Designing a minibinder against a Salmonella chemoreceptor zinc-binding protein

The target is a chemoreceptor zinc-binding domain-containing protein from Salmonella enterica, or possibly one domain of it: MYSLRGRLKNKLGTLTPREKRYGNKVIALLNGLIEKNEKIQGKLTVSANTIRCTAYSLQVTVLKAIHYQWHERVYMSLLEGKDTFPAEDEHHCVLGRWYQGEGRKCFGSLPAFVRLGDAHGKLHQALSALVQEYHSEKCMPERILTKLDVLETDSQAVITALDELDDSVIRQSVNDVSVSRFPTSQ

The starting binder is a 67-residue minibinder: SYVSEEMAEVVEEVLELLAELASEYLESGDEEGFEAVISGFSEVEEYVKDNDAEALKEMREELRKEL

Here is the predicted structure of the unmutated complex.
């Protein structure tokens, strides 16, 4: 007899390309992490502002990798039929704890930081809706896929907000230094 | 402001070690390790701002032990 979990597995088998895509994004960010550090470090002997921008950009890169890895694990939980999902509580996940601590200290004055918080909150609302459907007595595989599509949208919004935060740090750094690019060929 | 060649070399080493450690934690899924690495990037910025090359050298040695 075909169980509810069996029906979910058959339907959710179509999610393997999505899971692999997020795993590939983590791998790409890992490979780029060291390259970004090396390229920027060729300029670290120039200014403290370059070091600051490098450190903050690396921090954002790690946060993006953590986010993609979390998303991959959500798909794995569905595919493996797990009872619980990673980071169901917004304030107890890696990004949530960072947002209340180090993130607030480093970026708390930037408007992009507020947008990140809003995007992160919506992401966890989408996760909560997915978890509720997953545990319902009348779980419908099509409803799971619909809620996963919402989760994908909110996941992209978090990534976009992290990129905007990184861009805001670069802009603020340029304004703080007021450095003109004069030729040094003399 | 500019930093000394000594400071820049130590910073380069520390950032590279942090990036390598982040890569290991991402592959193993060590969430507490991620938080430590993220805090490490912020510490580098603070030590550079304070011109504290000795703190950076100490951080380098601690990171080498983790790897």
């Amino acid at each position: 007899m075909y169980s509810l979990r069996g029906r979910l597995k058959n339907k959710l088998g179509t999610l393997t390309p999505r899971e692999k895509r997020y795993g590939n994004k983590v791998i790409a960010l890992l490979n780029g992490l060291i390259e970004k550090n090396e390229k920027i470090q060729g300029k670290l002997t120039v200014s403290a502002n370059t070091i600051r921008c490098t450190a903050y950009s690396l921090q954002v890169t790690v946060l993006k990798a953590i986010h993609y890895q979390w998303h991959e694990r959500v798909y794995m939980s569905l595919l493996e039929g797990k009872d619980t999902f990673p980071a169901e509580d917004e304030h107890h996940c890696v990004l949530g704890r960072w947002y209340q601590g180090e993130g607030r200290k480093c970026f708390g004055s930037l408007p992009a930081f507020v947008r990140l918080g809003d995007a992160h909150g919506k992401l966890h609302q989408a996760l909560s809706a997915l978890v509720q459907e997953y545990h319902s007595e009348k779980c419908m595989p099509e409803r799971i896929l619909t809620k996963l599509d919402v989760l994908e949208t909110d996941s992209q919004a978090v990534i976009t907000a992290l990129d905007e935060l990184d861009d805001s740090v670069i802009r603020q750094s340029v304004n703080d230094v007021s450095v003109s690019r004069f030729p040094t060929s003399q | 402001s500019y930093v000394s060649e000594e400071m820049a070399e130590v910073v380069e080493e520390v950032l590279e070690l942090l990036a390598e450690l982040a890569s290991e934690y991402l592959e193993s899924g060590d969430e507490e390790g991620f938080e430590a690495v993220i805090s490490g990037f912020s510490e580098v910025e603070e030590y550079v701002k304070d011109n504290d090359a000795e703190a950076l050298k100490e951080m380098r040695e601690e990171l080498r032990k983790e790897l």

The site on the target is mostly helical. It offers hydrophobic side chains such as L30, I51, L58, V62, I66 and W98, along with polar Q59 and charged R52, R97 and E102. The binder lays two helices on this surface, while its N-terminal loop meets the target around S47 and A48. Nothing here is measured: every structure and every effect on binding is a model's prediction.

Each round applies one or more substitutions to the baseline, meaning the best design so far, and ranks the variant against it. All substitutions are in the binder.

Round 1. With S23L in place, the binder is predicted to hold the target far more loosely. Binder S23, in helix 1, only grazes target L30, and with leucine there the model cannot place the binder with confidence. A hydrophobic neighbour might seem to invite leucine, but the position may have room only for a small side chain. The starting design remains the baseline.

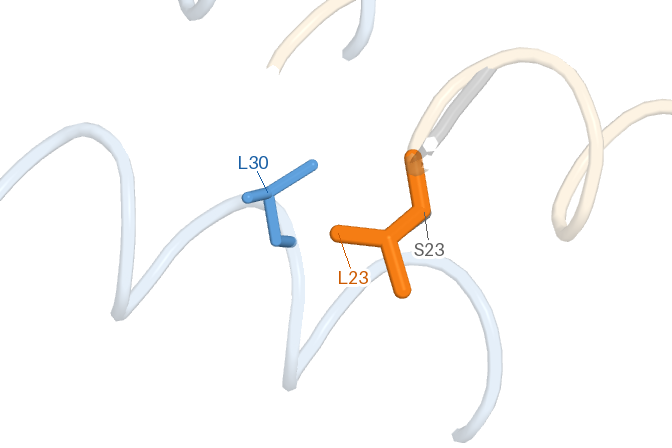
S23L beside target L30, with the old side chain in gray, the new one in orange and the target's residues in blue. Throughout, dashed lines are the polar contacts of just the one model drawn; the text follows the consensus of the predictions, so the two can differ.

Round 2. The A8F variant is compared with the baseline, and its modelled binding is judged far worse. Binder A8, in helix 1, makes no lasting contact with the target, and the variant has no reliable bound arrangement, so contacts do not explain the loss. One possibility is that a phenyl ring cannot fit where a methyl group sits comfortably. Alanine stays.

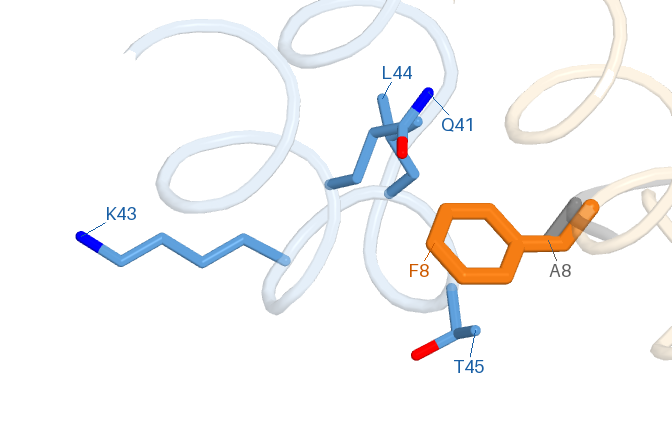
A8F with target Q41, K43, L44 and T45.

Round 3. In predicted binding, the E35A variant underperforms the baseline. Binder E35, in helix 2, lies against target R97 and forms a salt bridge with it. Alanine has neither the charge nor the reach to do this, and the variant's placement is uncertain. Removal of the charge pair is the likely cause, and the substitution is dropped.

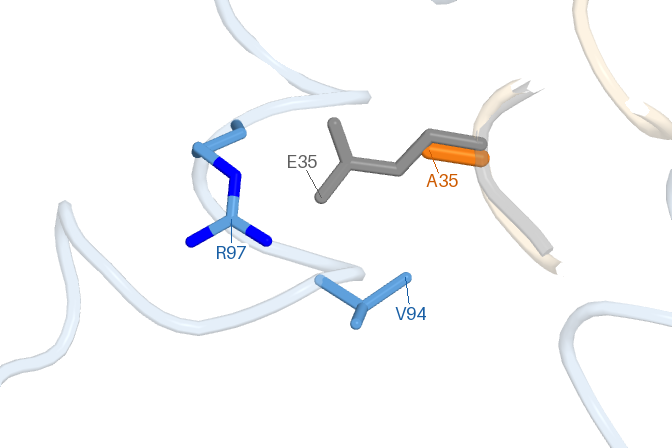
E35A with target V94 and R97.

Round 4. The E12Y+L15F change is predicted to help binding greatly. Both positions lie in helix 1. Binder E12 rests against target Q41, whereas Y12 meets target I34. Binder L15 touches target L58, and F15 keeps that contact while adding target L30, I51, T54 and A55. Elsewhere, binder L26 loses touch with target I66. The aromatic rings plausibly cover this largely nonpolar surface more fully, but they arrive together, so neither can take the credit alone. E12Y+L15F becomes the baseline.

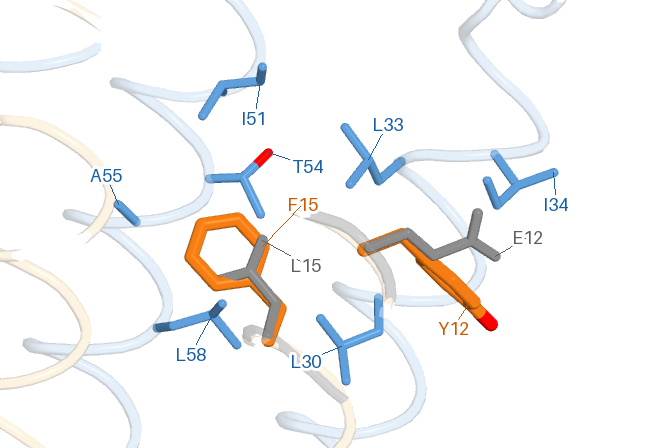
E12Y+L15F with target L30, I34, I51, T54, A55 and L58.

Round 5. For E31D, the prediction is essentially no change from the baseline. Binder E31, in helix 2, sits against target V94. The shorter aspartate preserves this contact and adds a salt bridge to target R73. An extra salt bridge need not pay, since both charges give up some favourable contact with water, and that may be the case here. The baseline keeps E31.

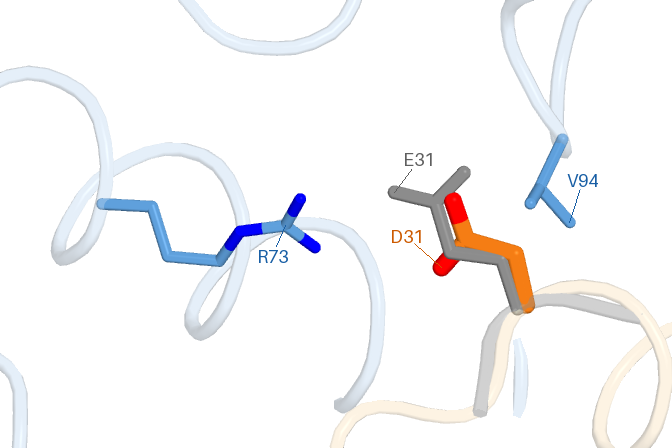
E31D with target R73 and V94.

Round 6. Once Y12V is made, the binder is expected to grip the target far more weakly. Binder Y12 leans on target I34, while the valine variant finds no dependable position on the target. Valine is hydrophobic too, but it is short, and its branching near the backbone suits helices poorly. Position 12 appears to need reach as well as nonpolar surface, although this does not tell us how the gain in round 4 divides. Y12 is retained.

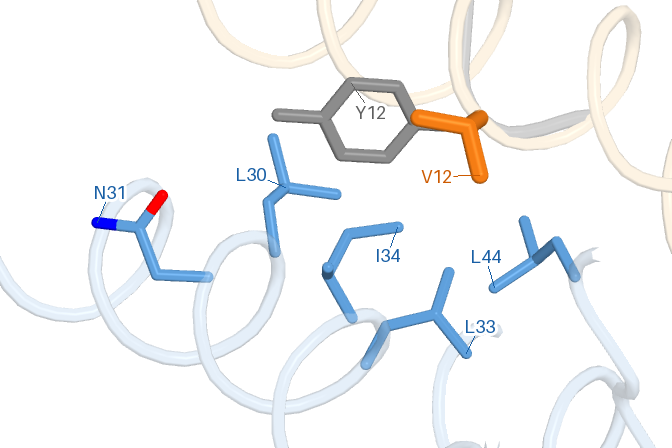
Y12V with target L30, N31, L33, I34 and L44.

Round 7. Set against the baseline, the F41Q variant is judged far worse in computed binding. Binder F41, in helix 2, nestles among target A55, L58, Q59 and V62. With glutamine, the modelled complex is too uncertain for contacts to be read. A flexible polar amide is probably a poor replacement for a ring in such mostly hydrophobic surroundings. F41 stays.

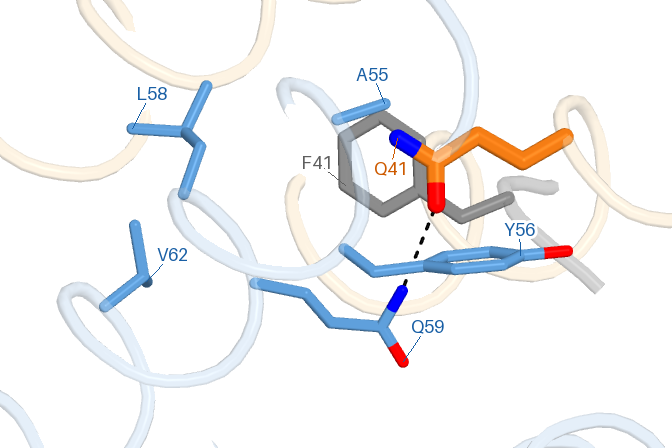
F41Q with target A55, Y56, L58, Q59 and V62.

Round 8. The I38F variant's predicted binding outperforms the baseline. Binder I38, in helix 2, contacts target Q59, V62, L63 and W98, and has a backbone hydrogen bond to Q59. F38 gives up that bond but keeps the packing and extends it to target V94 and E102. In addition, binder A22 and F34 now meet target V62, and binder L26 regains target I66. The larger side chain seems to fill this hollow better and may help both helices settle. I38F is carried forward, making the baseline E12Y+L15F+I38F.

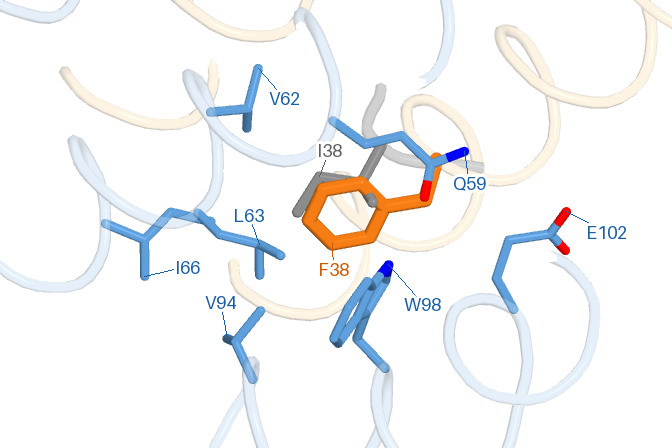
I38F with target Q59, V62, L63, V94, W98 and E102.

Round 9. The E45P change severely hurts modelled binding. Binder E45, in helix 2, lies along target R52, and the proline variant yields no trustworthy complex. Proline lacks the backbone NH that a helix uses for hydrogen bonding, so it may distort helix 2, besides removing an acid from beside an arginine. These effects cannot be separated here. The baseline stands.

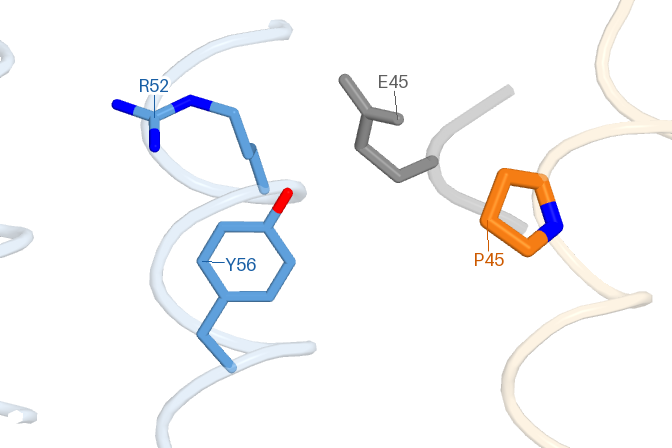
E45P with target R52 and Y56.

Round 10. For E31D, now tried alongside F38, the computed result is about level with the baseline. Like glutamate, binder D31 touches target V94, and it adds a salt bridge with target R73 and a backbone hydrogen bond to target R97. Further along helix 2, however, binder E46 loses its salt bridge with target K105. The polar gains and losses may roughly cancel, and the substitution is not kept.

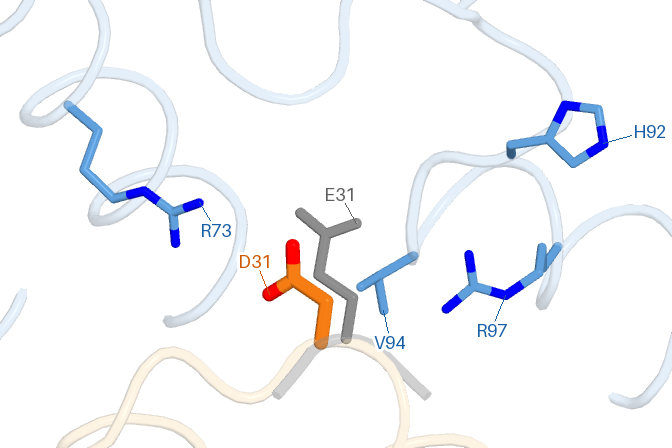
E31D with target R73, H92, V94 and R97.

Round 11. With L26F+F38W, the binder is predicted to bind far more loosely. Binder L26, in helix 1, contacts target A65 and I66 and makes a backbone hydrogen bond to target Q69, while binder F38 occupies the hollow around target V62, L63 and W98. With both side chains enlarged, the model is unsure where the binder sits. Overcrowding is a reasonable inference, but either substitution, or both, could be responsible. Neither is carried forward.

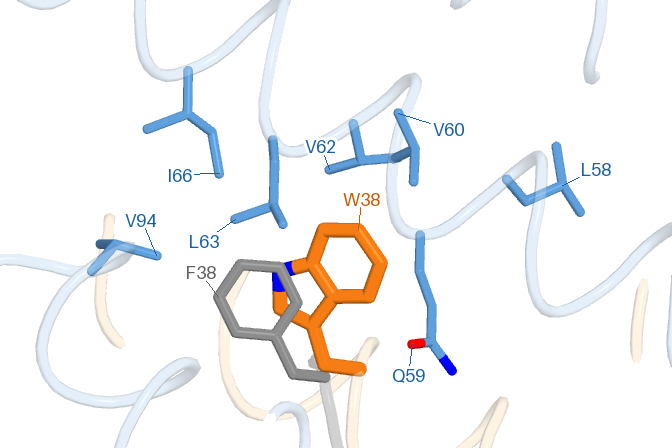
F38W with target L58, Q59, V62, L63, I66 and V94.

Round 12. The E5I+F41N variant is weighed against the baseline, and its predicted binding is judged far worse. Binder E5, in helix 1, just brushes target K43 and L44, and binder F41 now rests on target L58 and Q59. No clear interface emerges for the variant. Asparagine, like glutamine in round 7, puts an amide in place of the ring, which makes F41N the natural suspect. E5I is not tested alone, though, and may contribute. Both are set aside.

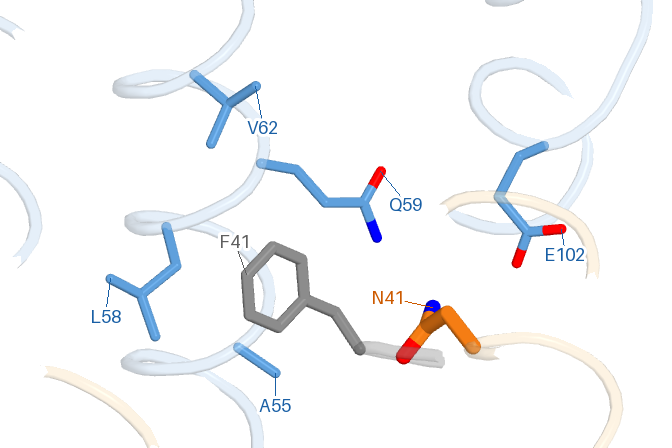
F41N with target A55, L58, Q59, V62 and E102.

Round 13. The S42L variant's computed binding falls far short of the baseline. Binder S42, in helix 2, sits against target E102 and hydrogen-bonds to both that residue and target Q59. A leucine side chain cannot form such bonds, and the variant's bound position is left in doubt. It probably both crowds these polar groups and deprives them of a partner. Serine stays.

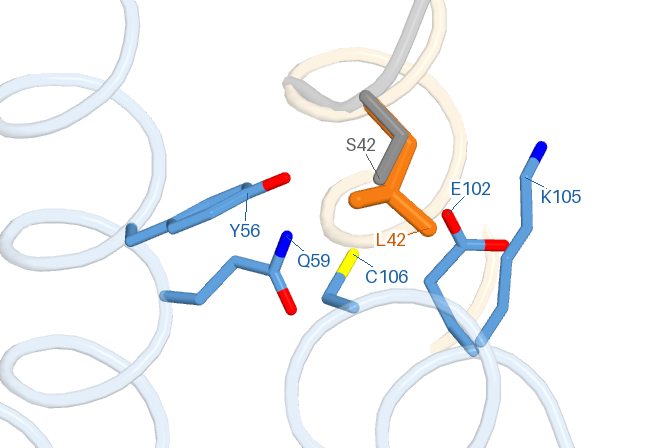
S42L with target Y56, Q59, E102, K105 and C106.

Round 14. The E31D+A36G change is roughly neutral for predicted binding. Binder D31 again keeps the contact with target V94 and pairs with target R73. Binder position 36, also in helix 2, has no consistent contact with the target as either alanine or glycine. Glycine generally makes helices less stable, but no clear penalty shows in this comparison. The baseline is unchanged.

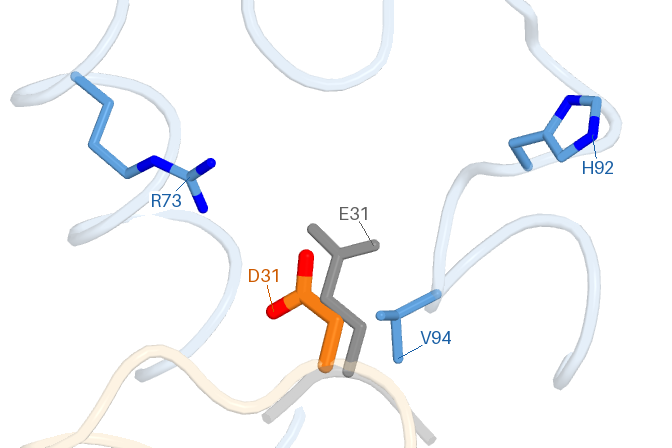
E31D with target R73, H92 and V94.

Round 15. For E31D+E45P, the prediction is a large regression from the baseline. Binder E31 and E45 touch target V94 and R52 respectively, and the new residues' contacts cannot be assigned reliably. Each substitution has already been tried alone on this baseline, with E31D about neutral and E45P far worse. The proline is therefore the probable cause, and aspartate does not rescue it. The pair is dropped.

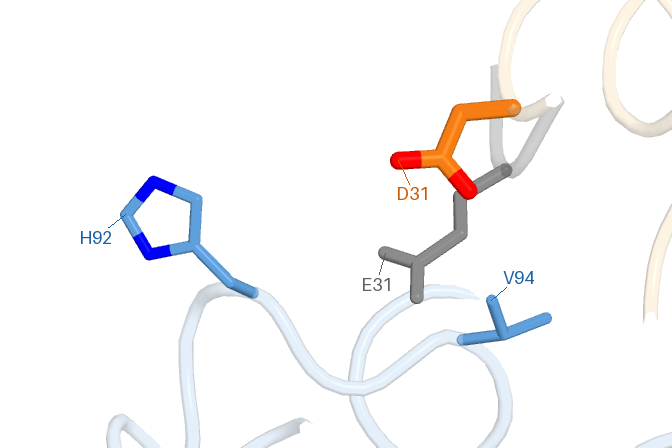
E31D with target H92 and V94.

Round 16. Once F15V+S39K is introduced, the binder is expected to bind more loosely. Binder F15 spans target L30, I51, T54, A55 and L58, of which V15 retains only L30. In helix 2, binder S39 scarcely reaches target E102, whereas K39 lies against it. Binder E45 gains a contact with target Y56, but binder A22 leaves target V62 and binder S42 loses its hydrogen bond to target Q59. Reduced packing at position 15 is a plausible explanation, although the lysine's effect is not isolated. The baseline is kept.

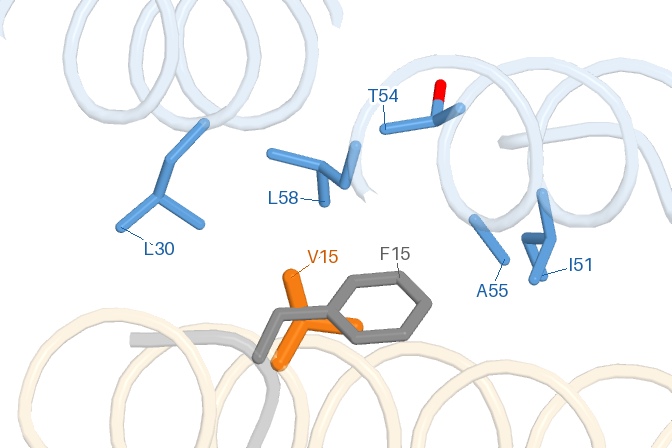
F15V with target L30, I51, T54, A55 and L58.

The best design in the series is E12Y+L15F+I38F, which has a confidently modelled interface and is predicted to bind far better than the start. Its sequence is: SYVSEEMAEVVYEVFELLAELASEYLESGDEEGFEAVFSGFSEVEEYVKDNDAEALKEMREELRKEL

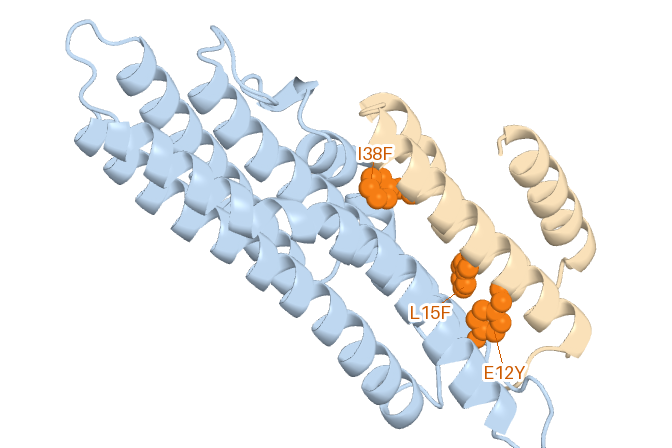
The whole final complex, with the target in pale blue, the binder in pale orange and the side chains of E12Y+L15F+I38F as orange spheres.

The predictions favour an aromatic core spread across both binder helices. From helix 1, Y12 meets target I34 and F15 covers the patch around target L30, I51 and L58, their benefit having been computed as a pair. From helix 2, F38 fills the hollow around target V62, L63 and W98 in preference to isoleucine, and F41 lies on target L58 and Q59. Binder L26 and F34 extend this packing to target I66.

Around the core, the predictions favour a small hydrogen-bonding serine at binder position 42, facing target Q59 and E102, and acidic residues near the target's basic ones. Binder E35 is preferred to alanine in the starting design, although in the final model it is binder E32 that pairs with target R97. Binder E45 lies by target R52, binder E46 pairs with target K105, and binder position 31 accepts either acid.

The changes to avoid, as modelled, are bulky side chains at binder positions 8, 23 and 42, a polar amide at 41, valine at 12 and proline at 45. Valine at 15 and further enlargement at 26 and 38 also look unfavourable, though that evidence comes only from paired substitutions. Overall, the predictions favour rings where the target offers nonpolar surface, small residues where space appears tight, and unbroken helices to present them.